The target is a ubiquitin-like domain-containing protein from Sclerotiniaceae: MRSSSRGPETPTPASRESKPEPGTGNDIGANSDKPKTIPIKVVDQQGTEITFKIKRNKPLQKIIDAYCSHKEIRDQKMVRFTFDGDRVQTNDTADSLEMDEEGRIDVFFEQQGGGLDN

The starting binder is a nanobody, numbered sequentially along its chain: DVQLQESGGGSVQAGGSLTLSCTASGLDVQFSILGWYRQAPGKERELIATITFLRSTNYKDSVQGRFIITRDNTGDNTKSTVTLQMNRLKPEDTAVYYCNTYDIADKKHTWGQGTRVTVSS

The two are predicted to dock like this:
């Protein structure tokens, strides 16, 4: 198993099967273990839930970006997203956080840099 | 993969109303912002209204209060319908109106073919 991405000197694709037209490359379809889609609830401090469906191997940042766009949160530093109490990191996935059949992300509104001076 | 089909355009007298509809398919509904743009002859295309998955809306000032955008996400996660109800139409609203989707993750726009709206005095 490679210890980094495709890393250095990974064997040329020629030794792999599944050679469709090589144009656009890394066709994951040659791999029969396609990632499952998982429902993930994003729950705010009022208990309002929005459920996103995402492949287990896709960055959860995609959900964070979509949530912020839908809630018109312009500065993501104003919010914190956590799974099991730990902040979701940029490259975290449902798989890397070992979520079960469904996930839950809690969102907290923290600092309001310019808008909510009190 | 995203396909947009607009409908509902036509001709109307000033003060009248029209409703535009756009069926979007092949999109990731939860990661898409839907909207309407328009382009009058000789002018640049301009954004007039957007609506998020949670139905939060934003309007260009010149149509605020006259136009109402709504979004129906019923069905599977790949289809959505967005509607623009245009009231109290003015000749200045004459344009080709385009449905638009914006994929939040990819930061890419997809455009419909456009539907013509003509408002006569």
């Amino acid at each position: 198993m490679r210890s980094s991405s495709r890393g250095p000197e990974t064997p040329t694709p020629a030794s792999r099967e599944s050679k469709p037209e090589p144009g656009t490359g890394n066709d994951i379809g040659a791999n029969s273990d396609k990632p499952k889609t998982i429902p993930i609830k994003v729950v705010d401090q009022q208990g309002t839930e929005i459920t996103f469906k995402i492949k287990r191997n896709k960055p959860l940042q995609k959900i964070i970006d979509a949530y912020c766009s839908h809630k018109e949160i312009r500065d993501q530093k104003m919010v914190r997203f956590t799974f099991d109490g730990d902040r979701v990191q940029t490259n975290d996935t449902a798989d890397s956080l070992e979520m079960d059949e469904e996930g839950r992300i809690d969102v907290f509104f923290e600092q309001q840099g310019g808008g909510l001076d009190n | 993969d995203v396909q947009l089909q607009e409908s509902g355009g036509g001709s109307v007298q000033a003060g009248g109303s029209l409703t535009l509809s756009c069926t979007a398919s092949g999109l990731d509904v939860q990661f898409s912002i839907l909207g309407w743009y328009r382009q009058a002859p000789g002018k640049e295309r301009e954004l007039i209204a957007t609506i998020t998955f949670l139905r939060s809306t934003n309007y260009k000032d010149s149509v605020q209060g006259r136009f109402i955008i709504t979004r129906d996400n019923t069905g599977d996660n790949t289809k959505s319908t967005v509607t623009l109800q245009m009231n109290r139409l003015k000749p200045e609203d004459t344009a080709v109106y385009y449905c638009n989707t914006y994929d939040i993750a990819d930061k890419k726009h997809t455009w419909g073919q456009g539907t013509r709206v003509t408002v006569s005095s």

Every structure and outcome here is a computed prediction, and none comes from a measurement.

Where does the binder mutation I104L belong: stronger binder, weaker binder, or no change? It is predicted to be weaker, so the starting design remains the reference, the best design so far. I104, in CDR3, rests against D65, A66 and S69 on the target's helix, whereas the leucine variant finds no reliable pose. The two side chains are similarly hydrophobic and equal in size, which suggests that the position of the branch matters here.

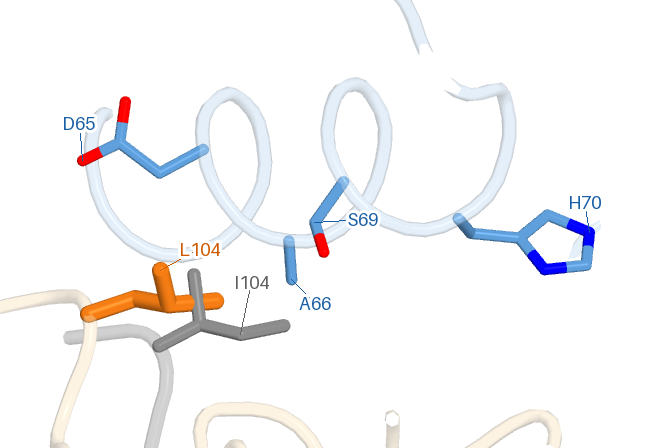
I104L beside target D65, A66, S69 and H70, with the old side chain gray, the new one orange and the target's residues blue. Dashes in these pictures mark polar contacts in a single prediction; some don't hold up in repeat predictions, and the text doesn't count them.

Is the binder predicted to bind better with T52I, in CDR2? No, worse. T52 lies against target H70, and with isoleucine the binder cannot be placed with confidence. The mutation trades a hydroxyl for hydrocarbon bulk, which may be a poor match for the polar histidine.

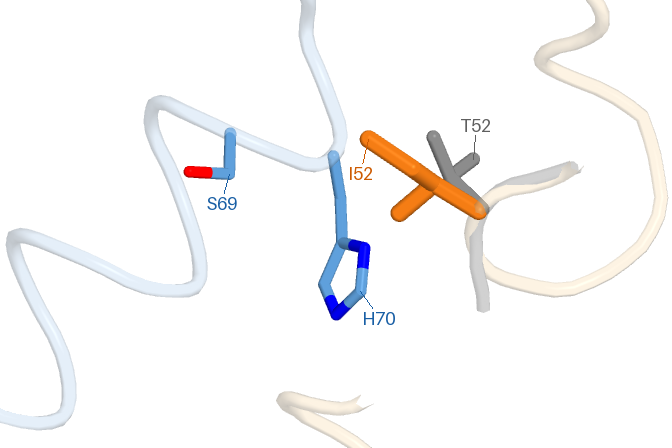
T52I near target S69 and H70, with the variant laid onto the earlier design's pose.

Is there any binding benefit from I33L in CDR1 together with F53S in CDR2? None: the pair is a predicted liability. In the reference, I33 only grazes target S69 and F53 only grazes target I50, yet the variant has no dependable pose. Such faint contacts do not explain the loss, and neither mutation can be blamed alone.

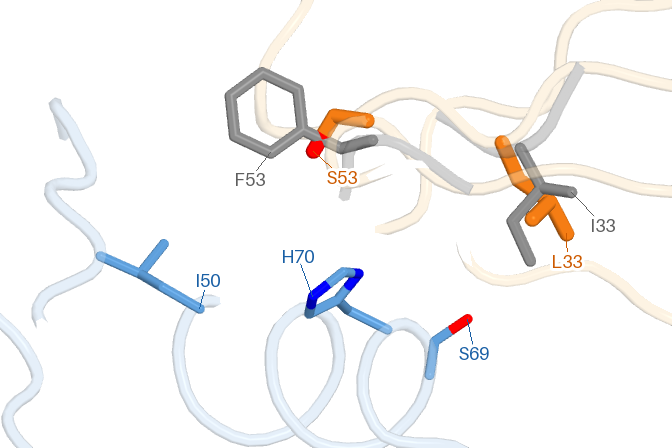
I33L and F53S with target I50, S69 and H70.

What do Q30D in CDR1 and T52K in CDR2 do to complex formation? They are predicted to leave it about the same, and are not kept. Q30 hydrogen-bonds to the backbone of target T51 and K53 and leans on target F52, while the shorter aspartate retains only the K53 bond. The lysine exchanges threonine's packing against target H70 for a hydrogen bond to the backbone of target S69. Nearby, binder F53 gains target F52 as binder L54 loses target I50, so gains and losses may cancel.

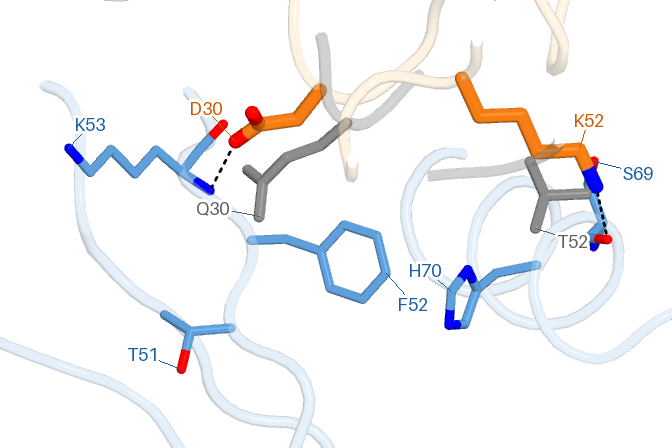
Q30D and T52K with target T51, F52, K53, S69 and H70.

Does F53W make a stronger binder, a weaker one, or no difference? The prediction is no real difference, and the reference stands. Phenylalanine skims target I50, while the larger tryptophan settles against F52 on the same target strand. Extra aromatic surface here apparently adds little.

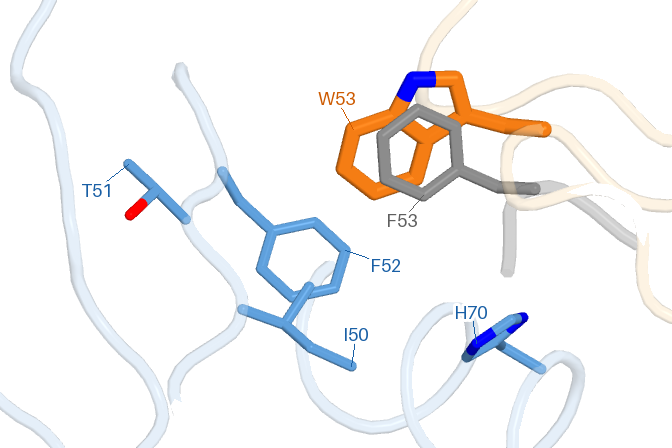
F53W with target I50, T51, F52 and H70.

Should the binder hold the target better with I33H? Yes, the predicted binding is better, and this becomes the reference. Where isoleucine hardly reaches target S69, histidine hydrogen-bonds to it and packs against both S69 and H70. This end of the target helix is polar, and it probably suits a ring that offers a hydrogen bond as well as a surface to rest on.

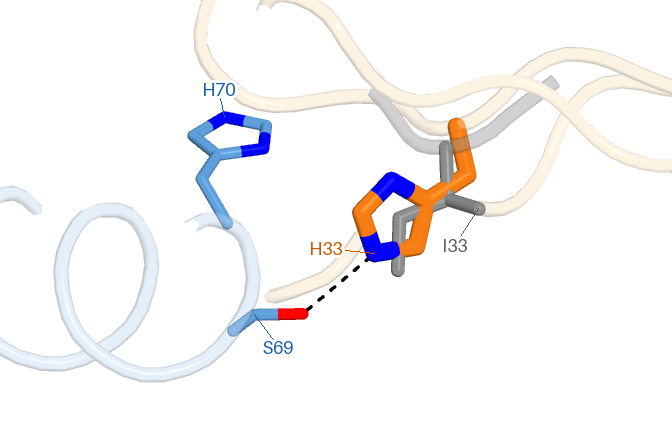
I33H with target S69 and H70.

With H33 in place, is there any binding benefit from I104L? None, and the predicted penalty is large. Isoleucine's fit against target D65, A66 and S69 again gives way to an uncertain pose. The new hydrogen bond nearby does not seem to relax the shape requirement at binder position 104.

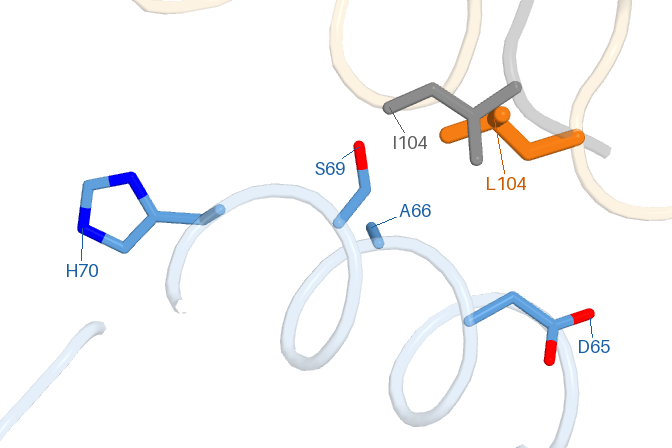
I104L with target D65, A66, S69 and H70.

How does complex formation respond to F31M in CDR1 plus I104V in CDR3? It is predicted to be strongly disfavoured, and no convincing pose emerges. In the reference, F31 nestles between the target's strand, at F52, and its helix, at K62, I63 and A66, while binder I104 covers target D65, A66 and S69. Methionine replaces a rigid ring with a flexible chain, and valine keeps isoleucine's branch but loses a carbon. Either could loosen the packing, and this round cannot separate them.

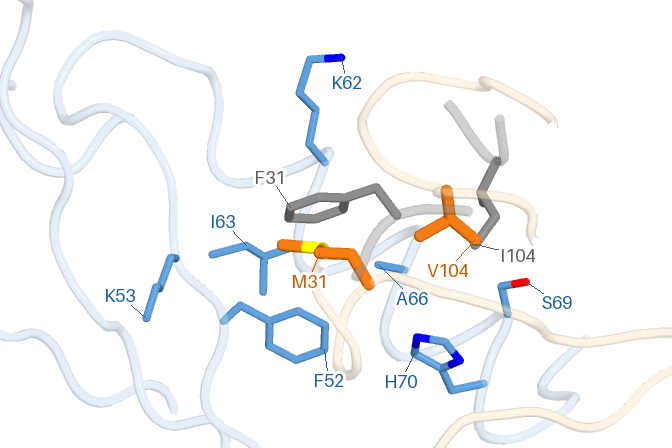
F31M and I104V with target F52, K53, K62, I63, A66, S69 and H70.

Which bin fits the CDR2 pair L54F and S56K: stronger, weaker, or unchanged? Predicted binding is essentially unchanged, so neither is carried forward. F54 keeps leucine's contacts with target I50 and H70 and adds target F52. K56 replaces serine's hydrogen bond to target E72 with a salt bridge, and lies along target H70 and E72. The pose also shifts: among other changes, binder T52 gains a hydrogen bond to target H70, while binder Q30 loses its bonds to target T51 and H70. The rearrangement may offset what the new side chains add.

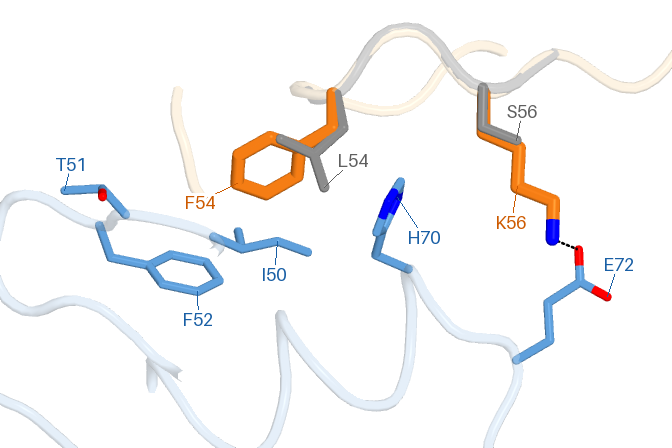
L54F and S56K with target I50, T51, F52, H70 and E72, the old binder laid onto the new pose.

Does the modelled binder bind better with T52N? Yes, far better, and the mutation joins I33H in the reference. T52 by now only brushes target H70, whereas asparagine packs against it and hydrogen-bonds to its backbone. The pose shifts, and binder Q30 gives up its bond to the backbone of target T51. Backbone carbonyls near the end of a helix often lack partners, and the amide plausibly has the reach to supply one without much bulk.

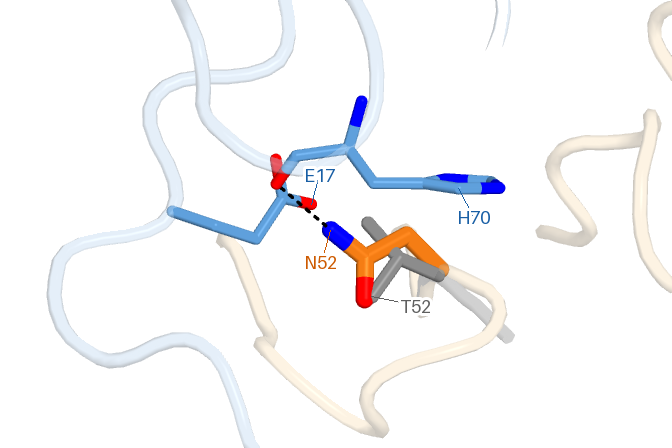
T52N with target E17 and H70, the old binder laid onto the new pose.

Does F31Y bring any binding benefit? Neither benefit nor harm is predicted, so F31 stays. Tyrosine preserves the packing against target F52, K62, I63 and A66 and adds a hydrogen bond to the backbone of target K53. In the shifted pose, binder Q30 also regains its bond to target T51. The ring probably does the useful work, since a hydroxyl entering an interface must give up bonds to water.

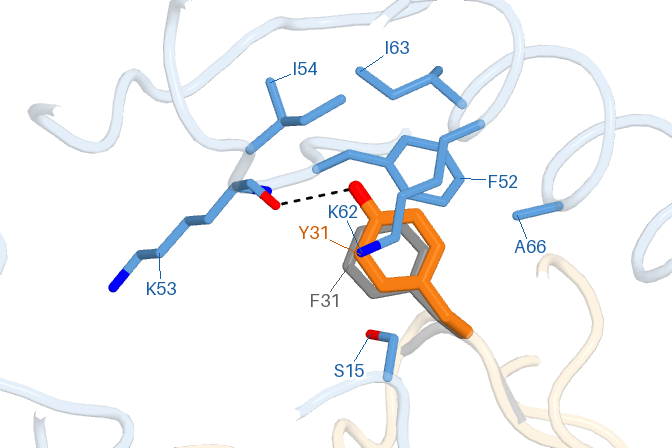
F31Y amid target residues including F52, K53, K62, I63 and A66, the old binder laid onto the new pose.

What would you predict for complex formation with R55D in CDR2 and A105W in CDR3? It is predicted to be favoured, and both enter the reference. A105 has no lasting target contact at this stage, but tryptophan spreads over target P59, Q61, K62 and D65, around the start of the helix. Its broad ring can rest on proline and on the carbon stems of polar side chains. The pose shifts, and binder F53 picks up target F52. Position 55 makes no steady contact as either residue, so the contacts point toward tryptophan, but the charge reversal may contribute and neither mutation is tested alone.

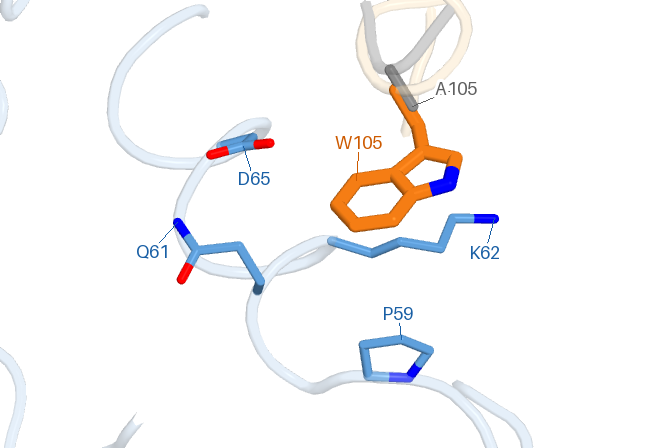
A105W with target P59, Q61, K62 and D65.

Is the binder stronger, weaker, or unchanged with S32H, in CDR1? It is computed to be about unchanged, and serine stays. Although the pose moves, both residues make only glancing contact with target H70. The larger side chain seems to find nothing more to engage.

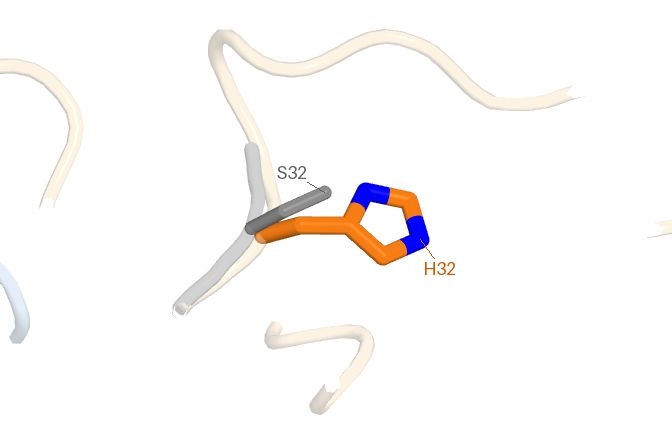
S32H, with no target residue close enough to be drawn.

Is binding expected to improve with S56G? No, it stays about the same, and so does the reference. S56 now sits at the edge of contact with E72, in a target loop, and glycine has no steady partner. Removing so lightly engaged a side chain appears to cost little.

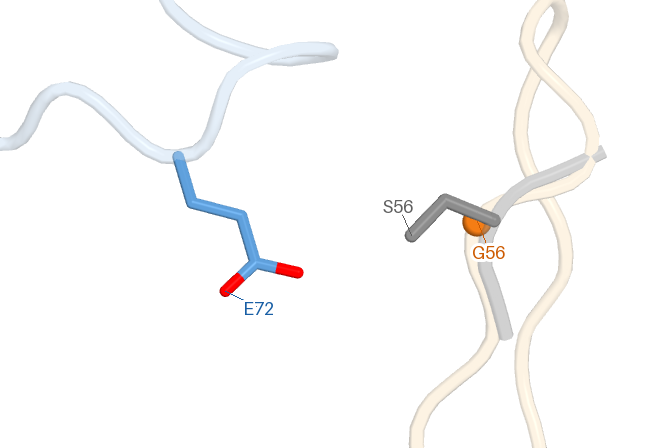
S56G with target E72.

Is anything gained in binding from I104H? No, it is a large predicted liability. Isoleucine spans target D65, A66 and S69, but histidine holds on to S69 alone. Binder F53 also loses target F52, and a new salt bridge from binder D76 to target K53 does not rescue the design. Taken with the leucine rounds, this suggests that the site needs both isoleucine's hydrophobic character and its shape.

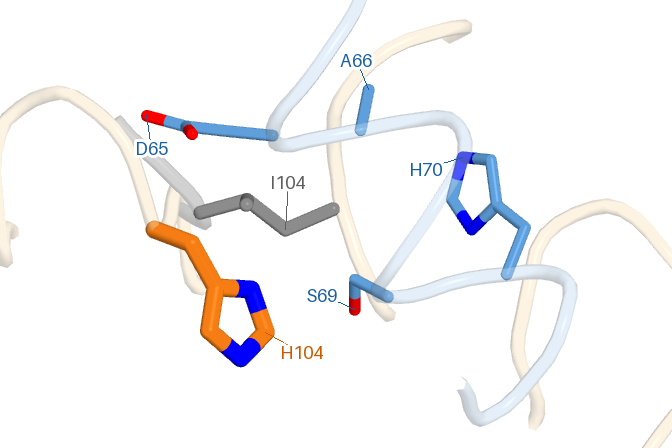
I104H with target D65, A66, S69 and H70.

How should L54D affect complex formation? The prediction is that it is disfavoured. Leucine reaches across target I50, H70 and K71, whereas aspartate scarcely meets H70 and K71 and forms no salt bridge with that lysine. As the pose shifts, binder F53 slides from target F52 to I50. A likely cost is placing a charge, which prefers water, near the hydrophobic target I50.

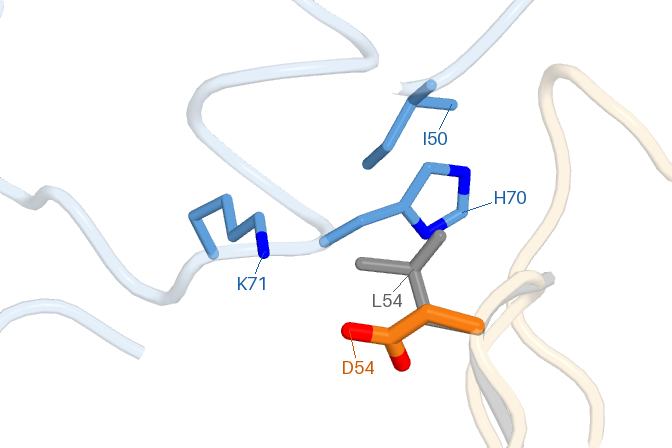
L54D with target I50, H70 and K71.

How would you sort L54Q: stronger binder, weaker binder, or no change? No appreciable change is predicted, and L54 is retained. Glutamine stays against target I50 but lets go of H70 and K71, and binder F53 again moves from target F52 to I50. Since those changes are tolerated here, aspartate's penalty more likely comes from its charge or its lost contact with target I50.

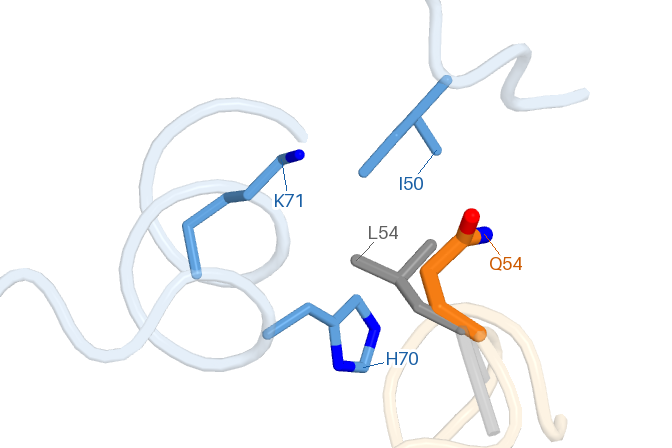
L54Q with target I50, H70 and K71.

Does the binder bind better with N52R and F53Y together? No, it is predicted to bind worse, and the reference holds. Arginine keeps asparagine's packing and backbone hydrogen bond at target H70, and adds packing and a salt bridge with target E72. Tyrosine keeps phenylalanine's contacts with target F52 and H70, adding target I50 and a bond to the backbone of target T51. However, binder L54 loses target H70 and K71, and binder N58 loses its hydrogen bond to target E72. The larger residues may be displacing their neighbours, though the cost cannot be assigned to either alone.

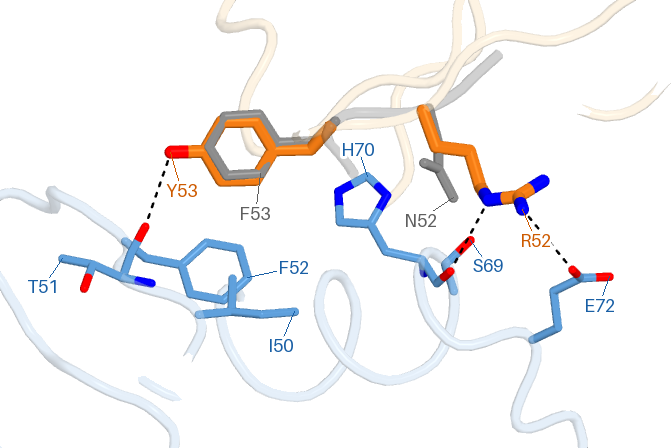
N52R and F53Y with target I50, T51, F52, S69, H70 and E72.

The best design overall carries I33H, T52N, R55D and A105W. Its interface is modelled with confidence, and it is predicted to bind far better than the starting nanobody.

Its sequence is: DVQLQESGGGSVQAGGSLTLSCTASGLDVQFSHLGWYRQAPGKERELIATINFLDSTNYKDSVQGRFIITRDNTGDNTKSTVTLQMNRLKPEDTAVYYCNTYDIWDKKHTWGQGTRVTVSS

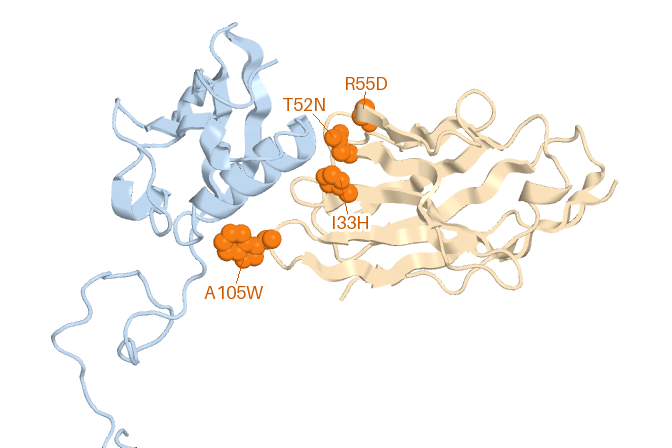
The whole final complex, with the target pale blue, the binder pale orange and the side chains that differ from the start as orange spheres.

The predictions favour a binder that covers the target's helix and neighbouring strand with well-fitted hydrophobic side chains. That means an aromatic ring at binder position 31, between target F52 and the helix, and isoleucine at 104, over target D65, A66 and S69. Tryptophan at 105, favoured in combination with aspartate at 55, extends the cover to target P59 and Q61. Around target S69 and H70 they favour compact hydrogen-bonding residues, histidine at binder 33 and especially asparagine at 52. Binder Q30 bonds to the target strand's backbone, binder N58 bonds to target E72, and an aromatic residue at 53 and an uncharged one at 54 complete the binder's surface.

The changes to avoid in the binder are leucine or histidine at 104, isoleucine at 52 and aspartate at 54, along with the pairs I33L with F53S, F31M with I104V, and N52R with F53Y. The substitutions tried at 32 and 56 offer little, and an added hydrogen bond or salt bridge is no guarantee of better predicted binding, particularly when neighbouring contacts are lost with it.